# Mutations in a nanobody against ribonuclease VapC

The nanobody covers a mostly helical surface of ribonuclease VapC from the Bacteroidota/Chlorobiota group. Aromatic and aliphatic side chains make up much of this patch, with acidic and small polar residues among them. All structures and binding outcomes described here are computed predictions, and none comes from an experiment.

Target sequence: MSVRNVVLDSSAWIEYILDGPNAGEYAKALQAPAERIIVPTVCIFEVYRSIERIVSVKEALAVTMSMQTFTVDILSEGRAREAAMISRTHALSTADAVIYATALAHNADLLTQDADFMKLPSVRYFKRSR

Starting nanobody: QVQLQESGGGLVQAGGSLRLSCAVSGSNSRIVMADWYRQAPGKQRELVASLTPDGSTDYADSVKGRFTITRDNAKNTVYLQMNSLKPEDTAVYYCHALLIQTGRIIRLRYYWGQGTQVTVSS

Folding the sequences together gives this model.
């Protein structure tokens, strides 16, 4: 049995929270025990910003507090250096590189609908439907 | 099984008033923002009134000054007070609301109600 951890990137979190077309795929992954669901703090930042814009601060706080019940991975200086190397190697943006570095550090599958990750190892890519 | 249910519609004389209600079934959901739409036979569904999360309201020009959208958080219900009704207000009225839903992770989902008929006779 695979005991792989799970990381959702920010787009996957938002898709799940707002019940988008791929939400069911992410819901399956989110049934894992809380200690195996790894939440990079940059995802908390991006989800908070997105929900605040769409709804309000109150809902953004409530949503991101519920994400914090899983295993939060803080961006350490070590992780930051790993992410910088990943960003250069795979031509990823800063946020994407931090997220992917976090997935690698935790031996996790990265679940995403962002095509920038599509061909990378340990990535489960879900094509956006409209 | 969350549902929005409209009520309060019916037949009313021109110049009269009605109050529509939109209530949420289900223990894990709360209205964050809501809209009222209406659809007359053979016409497109149109936005009538809006209520934002901060409590701000907006109205279609055709109903401004006559219709008021309000919310009762304790009853988890949104209302549309319709005054000075005209025959052209005849339509099926629909509630469309964004609900915040508790669970392992908090989610934000939109729902439509099934509609309530308003008929204004001259």
């Amino acid at each position: 049995m695979s005991v792989r951890n799970v990381v959702l990137d920010s787009s996957a979190w938002i898709e799940y929270i707002l019940d988008g077309p791929n939400a069911g795929e992410y819901a399956k992954a989110l049934q894992a025990p809380a200690e195996r669901i790894i939440v990079p703090t940059v995802c908390i930042f991006e989800v908070y910003r997105s929900i605040e814009r769409i709804v309000s601060v109150k809902e953004a706080l409530a949503v991101t507090m519920s994400m914090q019940t899983f295993t939060v991975d803080i961006l350490s200086e070590g992780r930051a250096r790993e992410a910088a190397m990943i960003s250069r190697t795979h031509a990823l943006s800063t946020a994407d590189a931090v997220i992917y570095a976090t997935a690698l550090a935790h031996n996790a599958d990265l679940l995403t609908q962002d095509a920038d990750f599509m061909k990378l190892p340990s990535v489960r890519y879900f094509k956006r439907s409209r | 099984q969350v549902q929005l249910q409209e009520s309060g519609g019916g037949l009313v004389q021109a110049g009269g008033s009605l109050r529509l209600s939109c209530a949420v079934s289900g223990s894990n959901s709360r209205i964050v923002m809501a809209d009222w739409y209406r659809q007359a036979p053979g016409k497109q569904r149109e936005l009538v009134a809006s209520l934002t999360p901060d409590g701000s309201t907006d109205y279609a020009d055709s109903v401004k000054g006559r219709f008021t959208i309000t919310r009762d958080n304790a009853k988890n219900t949104v209302y549309l007070q319709m005054n000075s009704l005209k025959p052209e207000d005849t339509a099926v009225y629909y509630c469309h609301a964004l609900l915040i839903q508790t669970g392992r992770i908090i989610r934000l989902r939109y729902y439509w109600g099934q509609g309530t008929q308003v008929t204004v006779s001259s």

Residues are numbered sequentially along each chain, not by an antibody scheme. Of the nanobody's three binding loops, CDR3 makes most of the starting contacts, with CDR1 and CDR2 also reaching the target. Each mutant is made from, and compared with, the best design so far.

## Arg109Tyr

Arg109 in CDR3 rests against the target's Asp19 and forms a salt bridge with it. One would expect the Arg109Tyr mutant to bind more weakly than the starting design.

Tyrosine still touches Asp19, but the salt bridge is gone. A neutral ring is probably a poorer partner for this carboxylate than a positive side chain. Arginine stays.

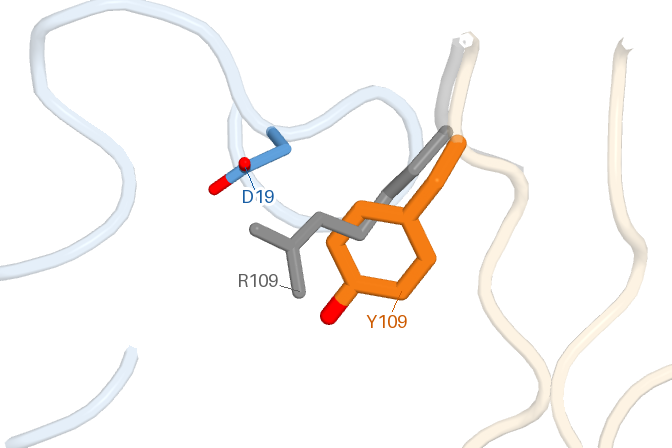
Arg109Tyr beside target Asp19, with the old side chain in gray, the new one in orange and target residues in blue. These views use one predicted model apiece and draw its polar contacts as dashes; only those that persist from model to model count as bonds in the text.

## Arg107Ser

Arg107 in CDR3 lies against the target's Tyr16 and Ile17, hydrogen-bonds to the Tyr16 backbone and forms a salt bridge with Asp19. The predicted effect of Arg107Ser is to weaken binding greatly.

The mutant cannot be placed on the target with confidence. Serine is short and uncharged, so it presumably cannot replace arginine's links to both the backbone and the acid. The mutation is dropped.

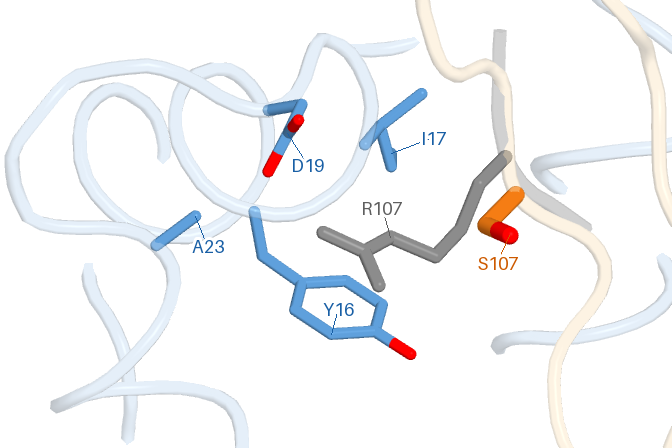
Arg107Ser with target Tyr16, Ile17, Asp19 and Ala23.

## Ile105Phe

Ile105 in CDR3 sits in a hydrophobic cluster formed by the target's Trp13, Tyr16, Leu30 and Phe70. In the prediction, Ile105Phe behaves as a severely compromised binder.

No reliable bound arrangement emerges. Phenylalanine is hydrophobic too, but its larger, rigid ring may not fit the space that isoleucine occupies. Isoleucine is retained.

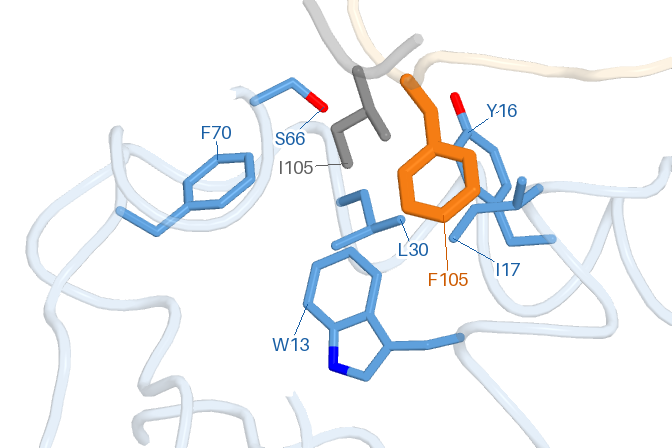
Ile105Phe, laid onto the earlier design's pose, among target Trp13, Tyr16, Ile17, Leu30, Ser66 and Phe70.

## Leu108Pro

Leu108 in CDR3 makes a backbone-to-backbone hydrogen bond with the target's Ile17 and touches Leu18, Ile51 and Glu59. One would expect Leu108Pro to bind far more weakly than the best design so far.

Its position on the target is uncertain. Proline lacks an amide hydrogen and restricts the backbone, so it could disrupt the pairing with Ile17 while also giving up leucine's hydrophobic reach. Leucine stays.

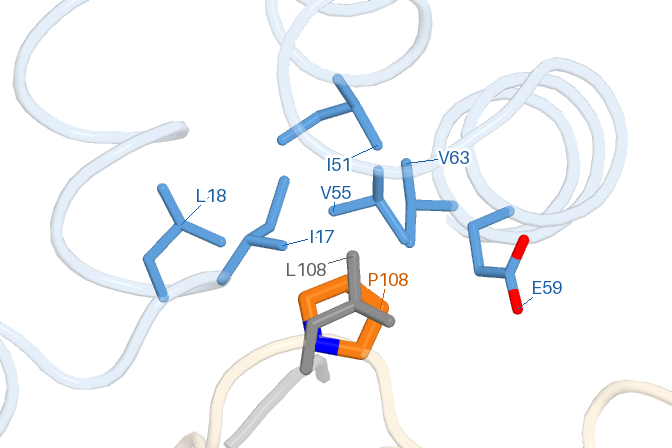
Leu108Pro with target Ile17, Leu18, Ile51, Val55, Glu59 and Val63.

## Pro53Ile

Pro53 in CDR2 leans on the target's Val55. What Pro53Ile does to computed binding is weaken it.

Isoleucine keeps the Val55 contact and also reaches Ser56 in the adjoining target loop. Touching more of the target brings no benefit here, possibly because the branched side chain crowds this spot. The mutation is not kept.

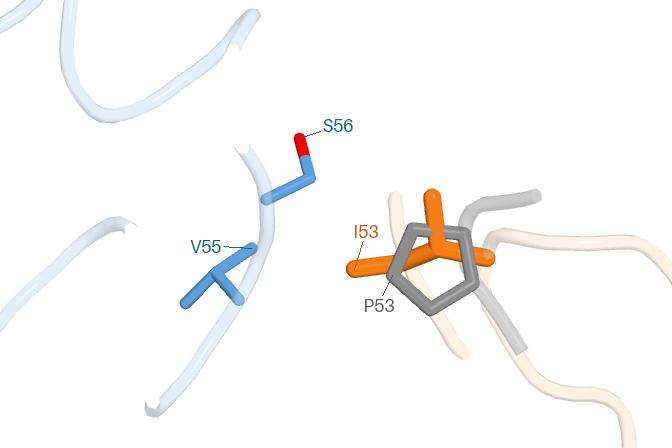
Pro53Ile beside target Val55 and Ser56.

## Ile106Leu

Ile106 in CDR3 lies along a target helix at Ala62, Val63 and Ser66, and its backbone hydrogen-bonds to Ser66. Ile106Leu is modelled as a much poorer binder.

There is no dependable pose from which to read new contacts. Because the two residues are isomers, shape is the likely issue: branching next to the backbone may fit the helix better or help hold the loop extended. Isoleucine remains.

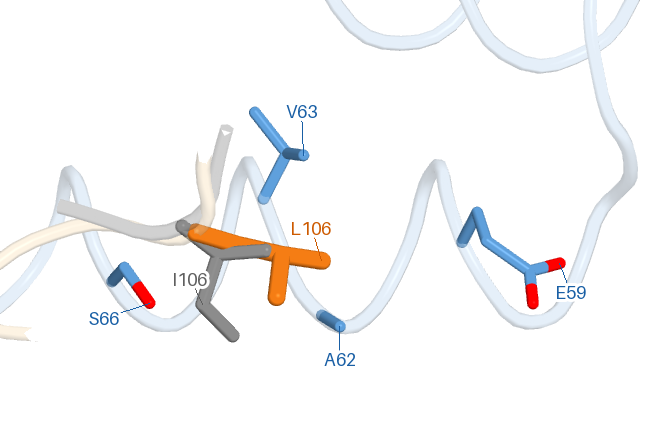
Ile106Leu with target Glu59, Ala62, Val63 and Ser66.

## Leu98Phe

Leu98, near the start of CDR3, makes a hydrophobic contact with the target's Val55. One would expect Leu98Phe to bind much less tightly than the best design so far.

The prediction does not settle on a convincing complex. The aromatic ring may be too bulky beside Val55, or it may disturb the shape of CDR3. Leucine is kept.

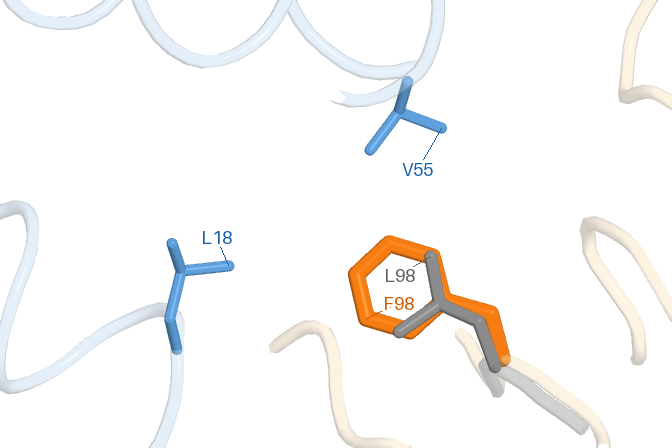
Leu98Phe near target Leu18 and Val55.

## Val32Ala

Val32 in CDR1 rests against the target's Glu59. The predicted effect of Val32Ala is weaker binding.

Alanine only grazes Glu59. Elsewhere, the binder's Ile106 stops packing against target Ser66, while its Leu108 gains packing against target Ile17. Trimming valine probably removes some support and lets CDR3 shift, and the mutation is set aside.

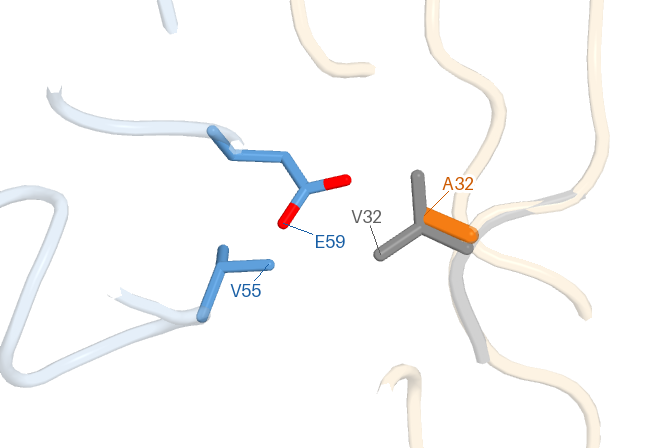
Val32Ala with target Val55 and Glu59.

## Ile100Val

Ile100 in CDR3 also touches the target's Glu59, and Ile100Val shortens it by one carbon. As modelled, this mutant behaves as a compromised binder.

Valine makes no consistent contact with the target. The binder's Leu108 gains packing against target Ile17 and Val63, while its Arg107 loses touch with Ile17. Valine seems too short to reach the target helix and is not adopted.

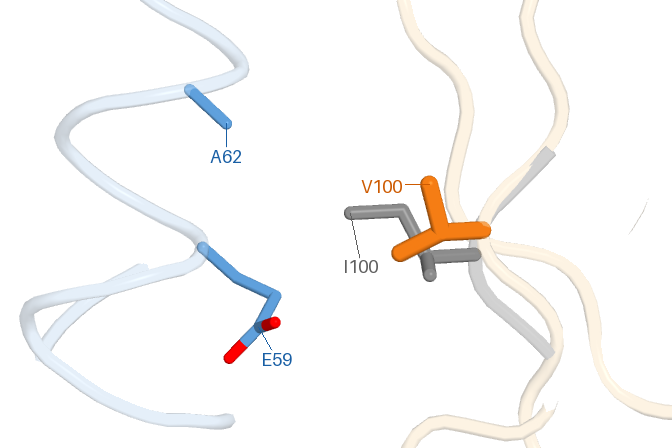
Ile100Val near target Glu59 and Ala62.

## Ile100Met

Ile100Met replaces the same CDR3 isoleucine, which lies against the target's Glu59, with a longer, unbranched side chain. One would expect this mutant to bind more tightly than the best design so far.

Methionine meets the target's Ala62 instead, and the binder's Leu108 gains packing against target Ile17 and Val63. Those Leu108 gains also appear with Ile100Val, so they cannot alone explain the result. Methionine's reach and flexibility are a likelier reason. Ile100Met is carried forward.

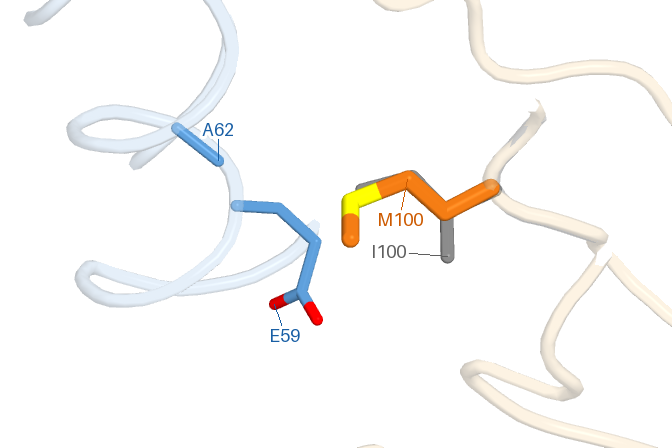
Ile100Met near target Glu59 and Ala62.

## Pro53Ala

In the design carrying Met100, Pro53 of CDR2 touches both Val55 and Ser56 of the target. What Pro53Ala does to predicted binding is strengthen it.

Alanine keeps only the Val55 contact. Taken with Pro53Ile, this suggests that a small side chain lets CDR2 sit more comfortably at the end of the target helix. Pro53Ala joins Ile100Met in the best design so far.

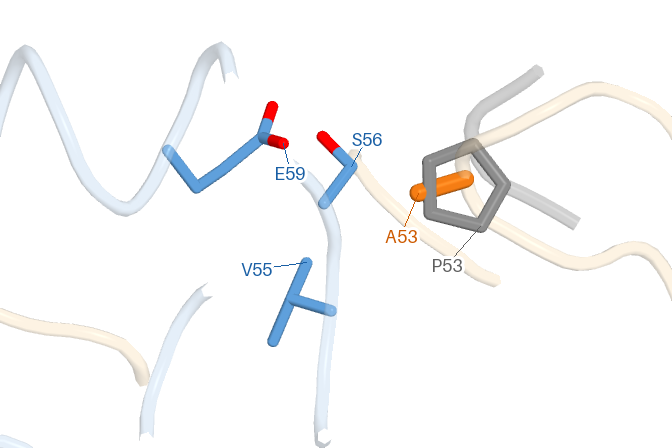
Pro53Ala with target Val55, Ser56 and Glu59.

## Leu108Trp

The binder's Leu108 now nestles among target Ile17, Leu18, Ile51, Glu59 and Val63, and retains its backbone hydrogen bond to Ile17. Leu108Trp behaves in the prediction as a far weaker binder.

Tryptophan preserves the hydrogen bond and touches Ile17, Glu59 and Val63, but loses Leu18 and Ile51. The binder's Val32, Leu98 and Ile105 also part from target Glu59, Val55 and Leu30, respectively. The large ring probably cannot sit where leucine does and props the interface apart. Leucine stays.

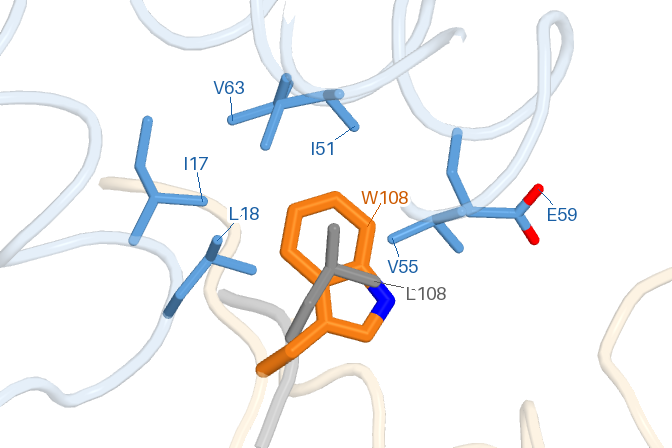
Leu108Trp with target Ile17, Leu18, Ile51, Val55, Glu59 and Val63.

## Arg109Lys

Arg109Lys puts another positive residue in place of the CDR3 arginine that touches and forms a salt bridge with target Asp19. One would expect this mutant to bind about as tightly as the best design so far.

Lysine touches Asp19 without a defined salt bridge. Tyrosine also lacks the bridge but fares worse than arginine, so a nearby positive charge may matter more than exact pairing. Arginine is retained.

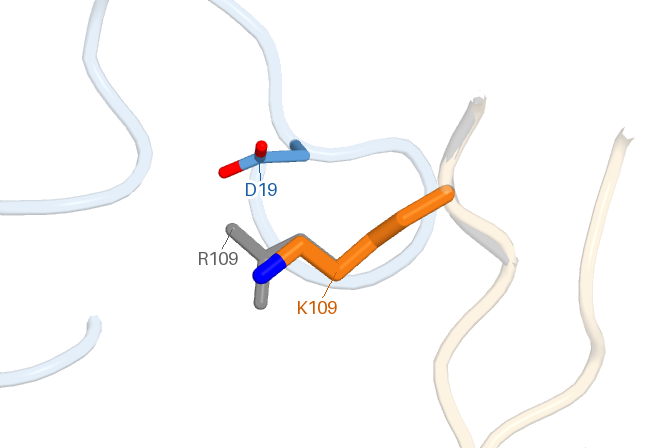
Arg109Lys beside target Asp19.

## Ala53Tyr

Ala53 in CDR2 contacts only the target's Val55. The computed effect of Ala53Tyr is a large loss of binding strength.

Tyrosine touches target Val55 and Ser56, as isoleucine does at this position. The series fits a size limit, with alanine preferred to proline and bulkier residues disfavored. Alanine stays.

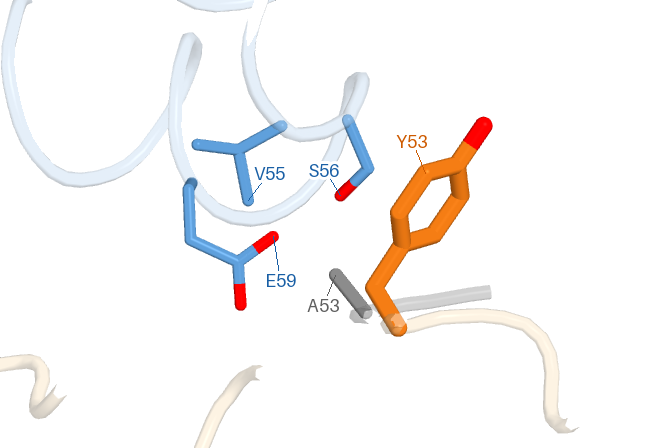
Ala53Tyr with target Val55, Ser56 and Glu59.

## Arg107Asp

The binder's Arg107 now lies against target Tyr16, hydrogen-bonds to its backbone and pairs with target Asp19. Arg107Asp, which reverses the charge, is modelled as a badly compromised binder.

Aspartate loses all these interactions and touches only the target's Ile17. Like serine, it probably lacks the necessary length and positive charge, and Asp19 may also repel it. The mutation is dropped.

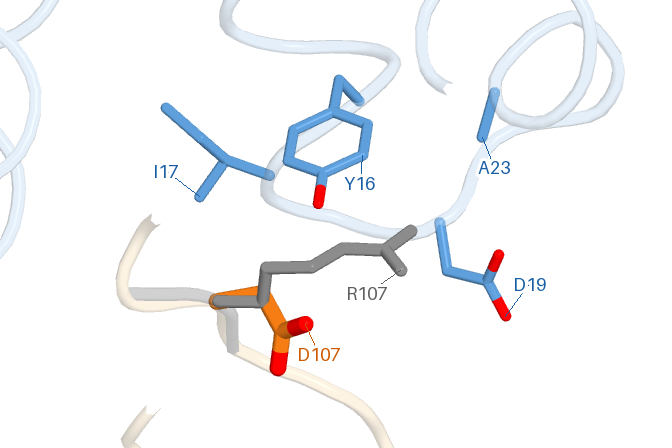
Arg107Asp with target Tyr16, Ile17, Asp19 and Ala23.

## Asp54Glu

Asp54 in CDR2 has no lasting contact with the target. One would expect Asp54Glu to bind about as well as the best design so far.

The longer glutamate reaches the target's Ser56 while keeping the same charge. This peripheral contact appears to add little, and aspartate remains.

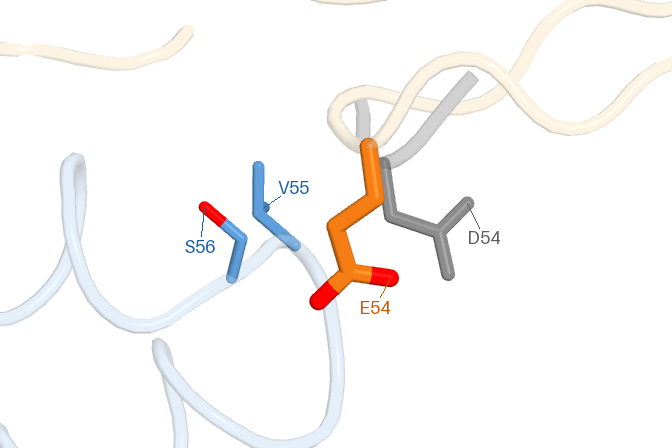
Asp54Glu near target Val55 and Ser56.

## Thr52Gly

Thr52 in CDR2 does not consistently touch the target, and Thr52Gly removes its side chain. The mutation leaves predicted binding essentially as it is.

Glycine makes no regular contact either, which suggests that this side chain contributes little to the interface. Threonine is kept.

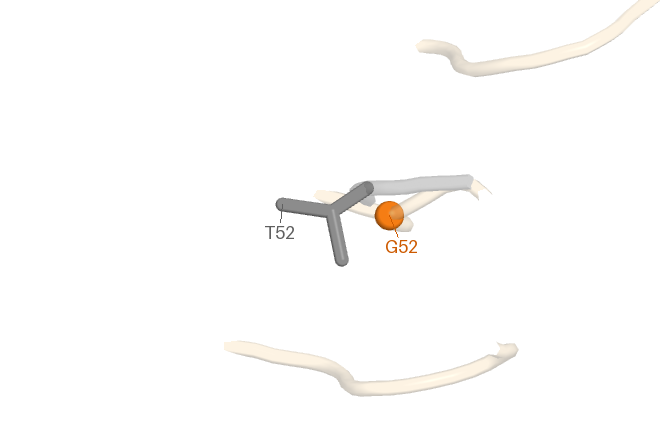
Thr52Gly, with no target residue close enough to be drawn.

## Ile100Met with Pro53Ala

The best design overall carries Ile100Met and Pro53Ala. It is predicted to bind far better than the starting nanobody, although confidence in its modelled interface is only moderate.

Final nanobody: QVQLQESGGGLVQAGGSLRLSCAVSGSNSRIVMADWYRQAPGKQRELVASLTADGSTDYADSVKGRFTITRDNAKNTVYLQMNSLKPEDTAVYYCHALLMQTGRIIRLRYYWGQGTQVTVSS

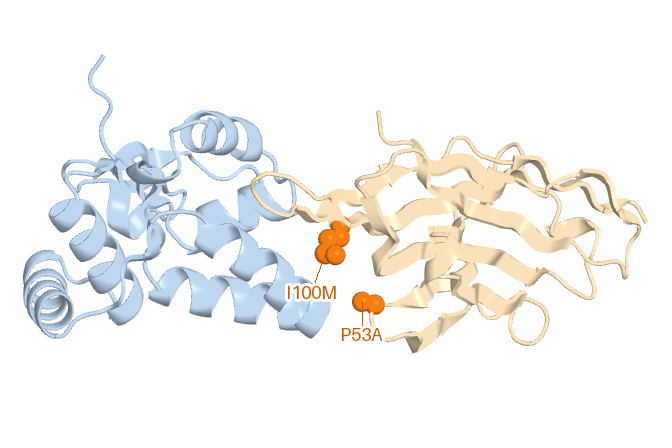
The whole final complex, with the target in pale blue, the binder in pale orange and the side chains from Pro53Ala and Ile100Met as orange spheres.

## What this target wants from a binder

The predictions favor an interface carried by CDR3 positions 104 to 109, with closely fitted aliphatic side chains. The binder's Ile105 sits among target Trp13, Tyr16, Leu30 and Phe70, and its Ile106 follows the target helix from Ala62 to Ser66. Its Leu108 reaches target Leu18 and Ile51 while pairing with the Ile17 backbone. Arg104 of the binder hydrogen-bonds to the target backbone at Leu30 and Ala32, though no mutant tests its importance.

Near the target's Asp19, the predictions favor positive charge: arginine at binder position 107, and arginine or lysine at 109. Around target Val55 and Glu59, they favor leucine at binder position 98, valine at 32 and a small alanine at 53. Methionine is preferred at 100, but its contact with target Ala62 does not persist in the final model, so contacts do not fully explain its benefit. Binder positions 52 and 54 tolerate the changes tried.

The predictions argue against aromatic rings at binder positions 53, 98, 105 and 108, proline at 108, shorter side chains at 32 and 100, and loss of positive charge at 107 or 109. Hydrophobic character alone appears insufficient on this surface, where even leucine in place of isoleucine at 106 carries a large predicted cost.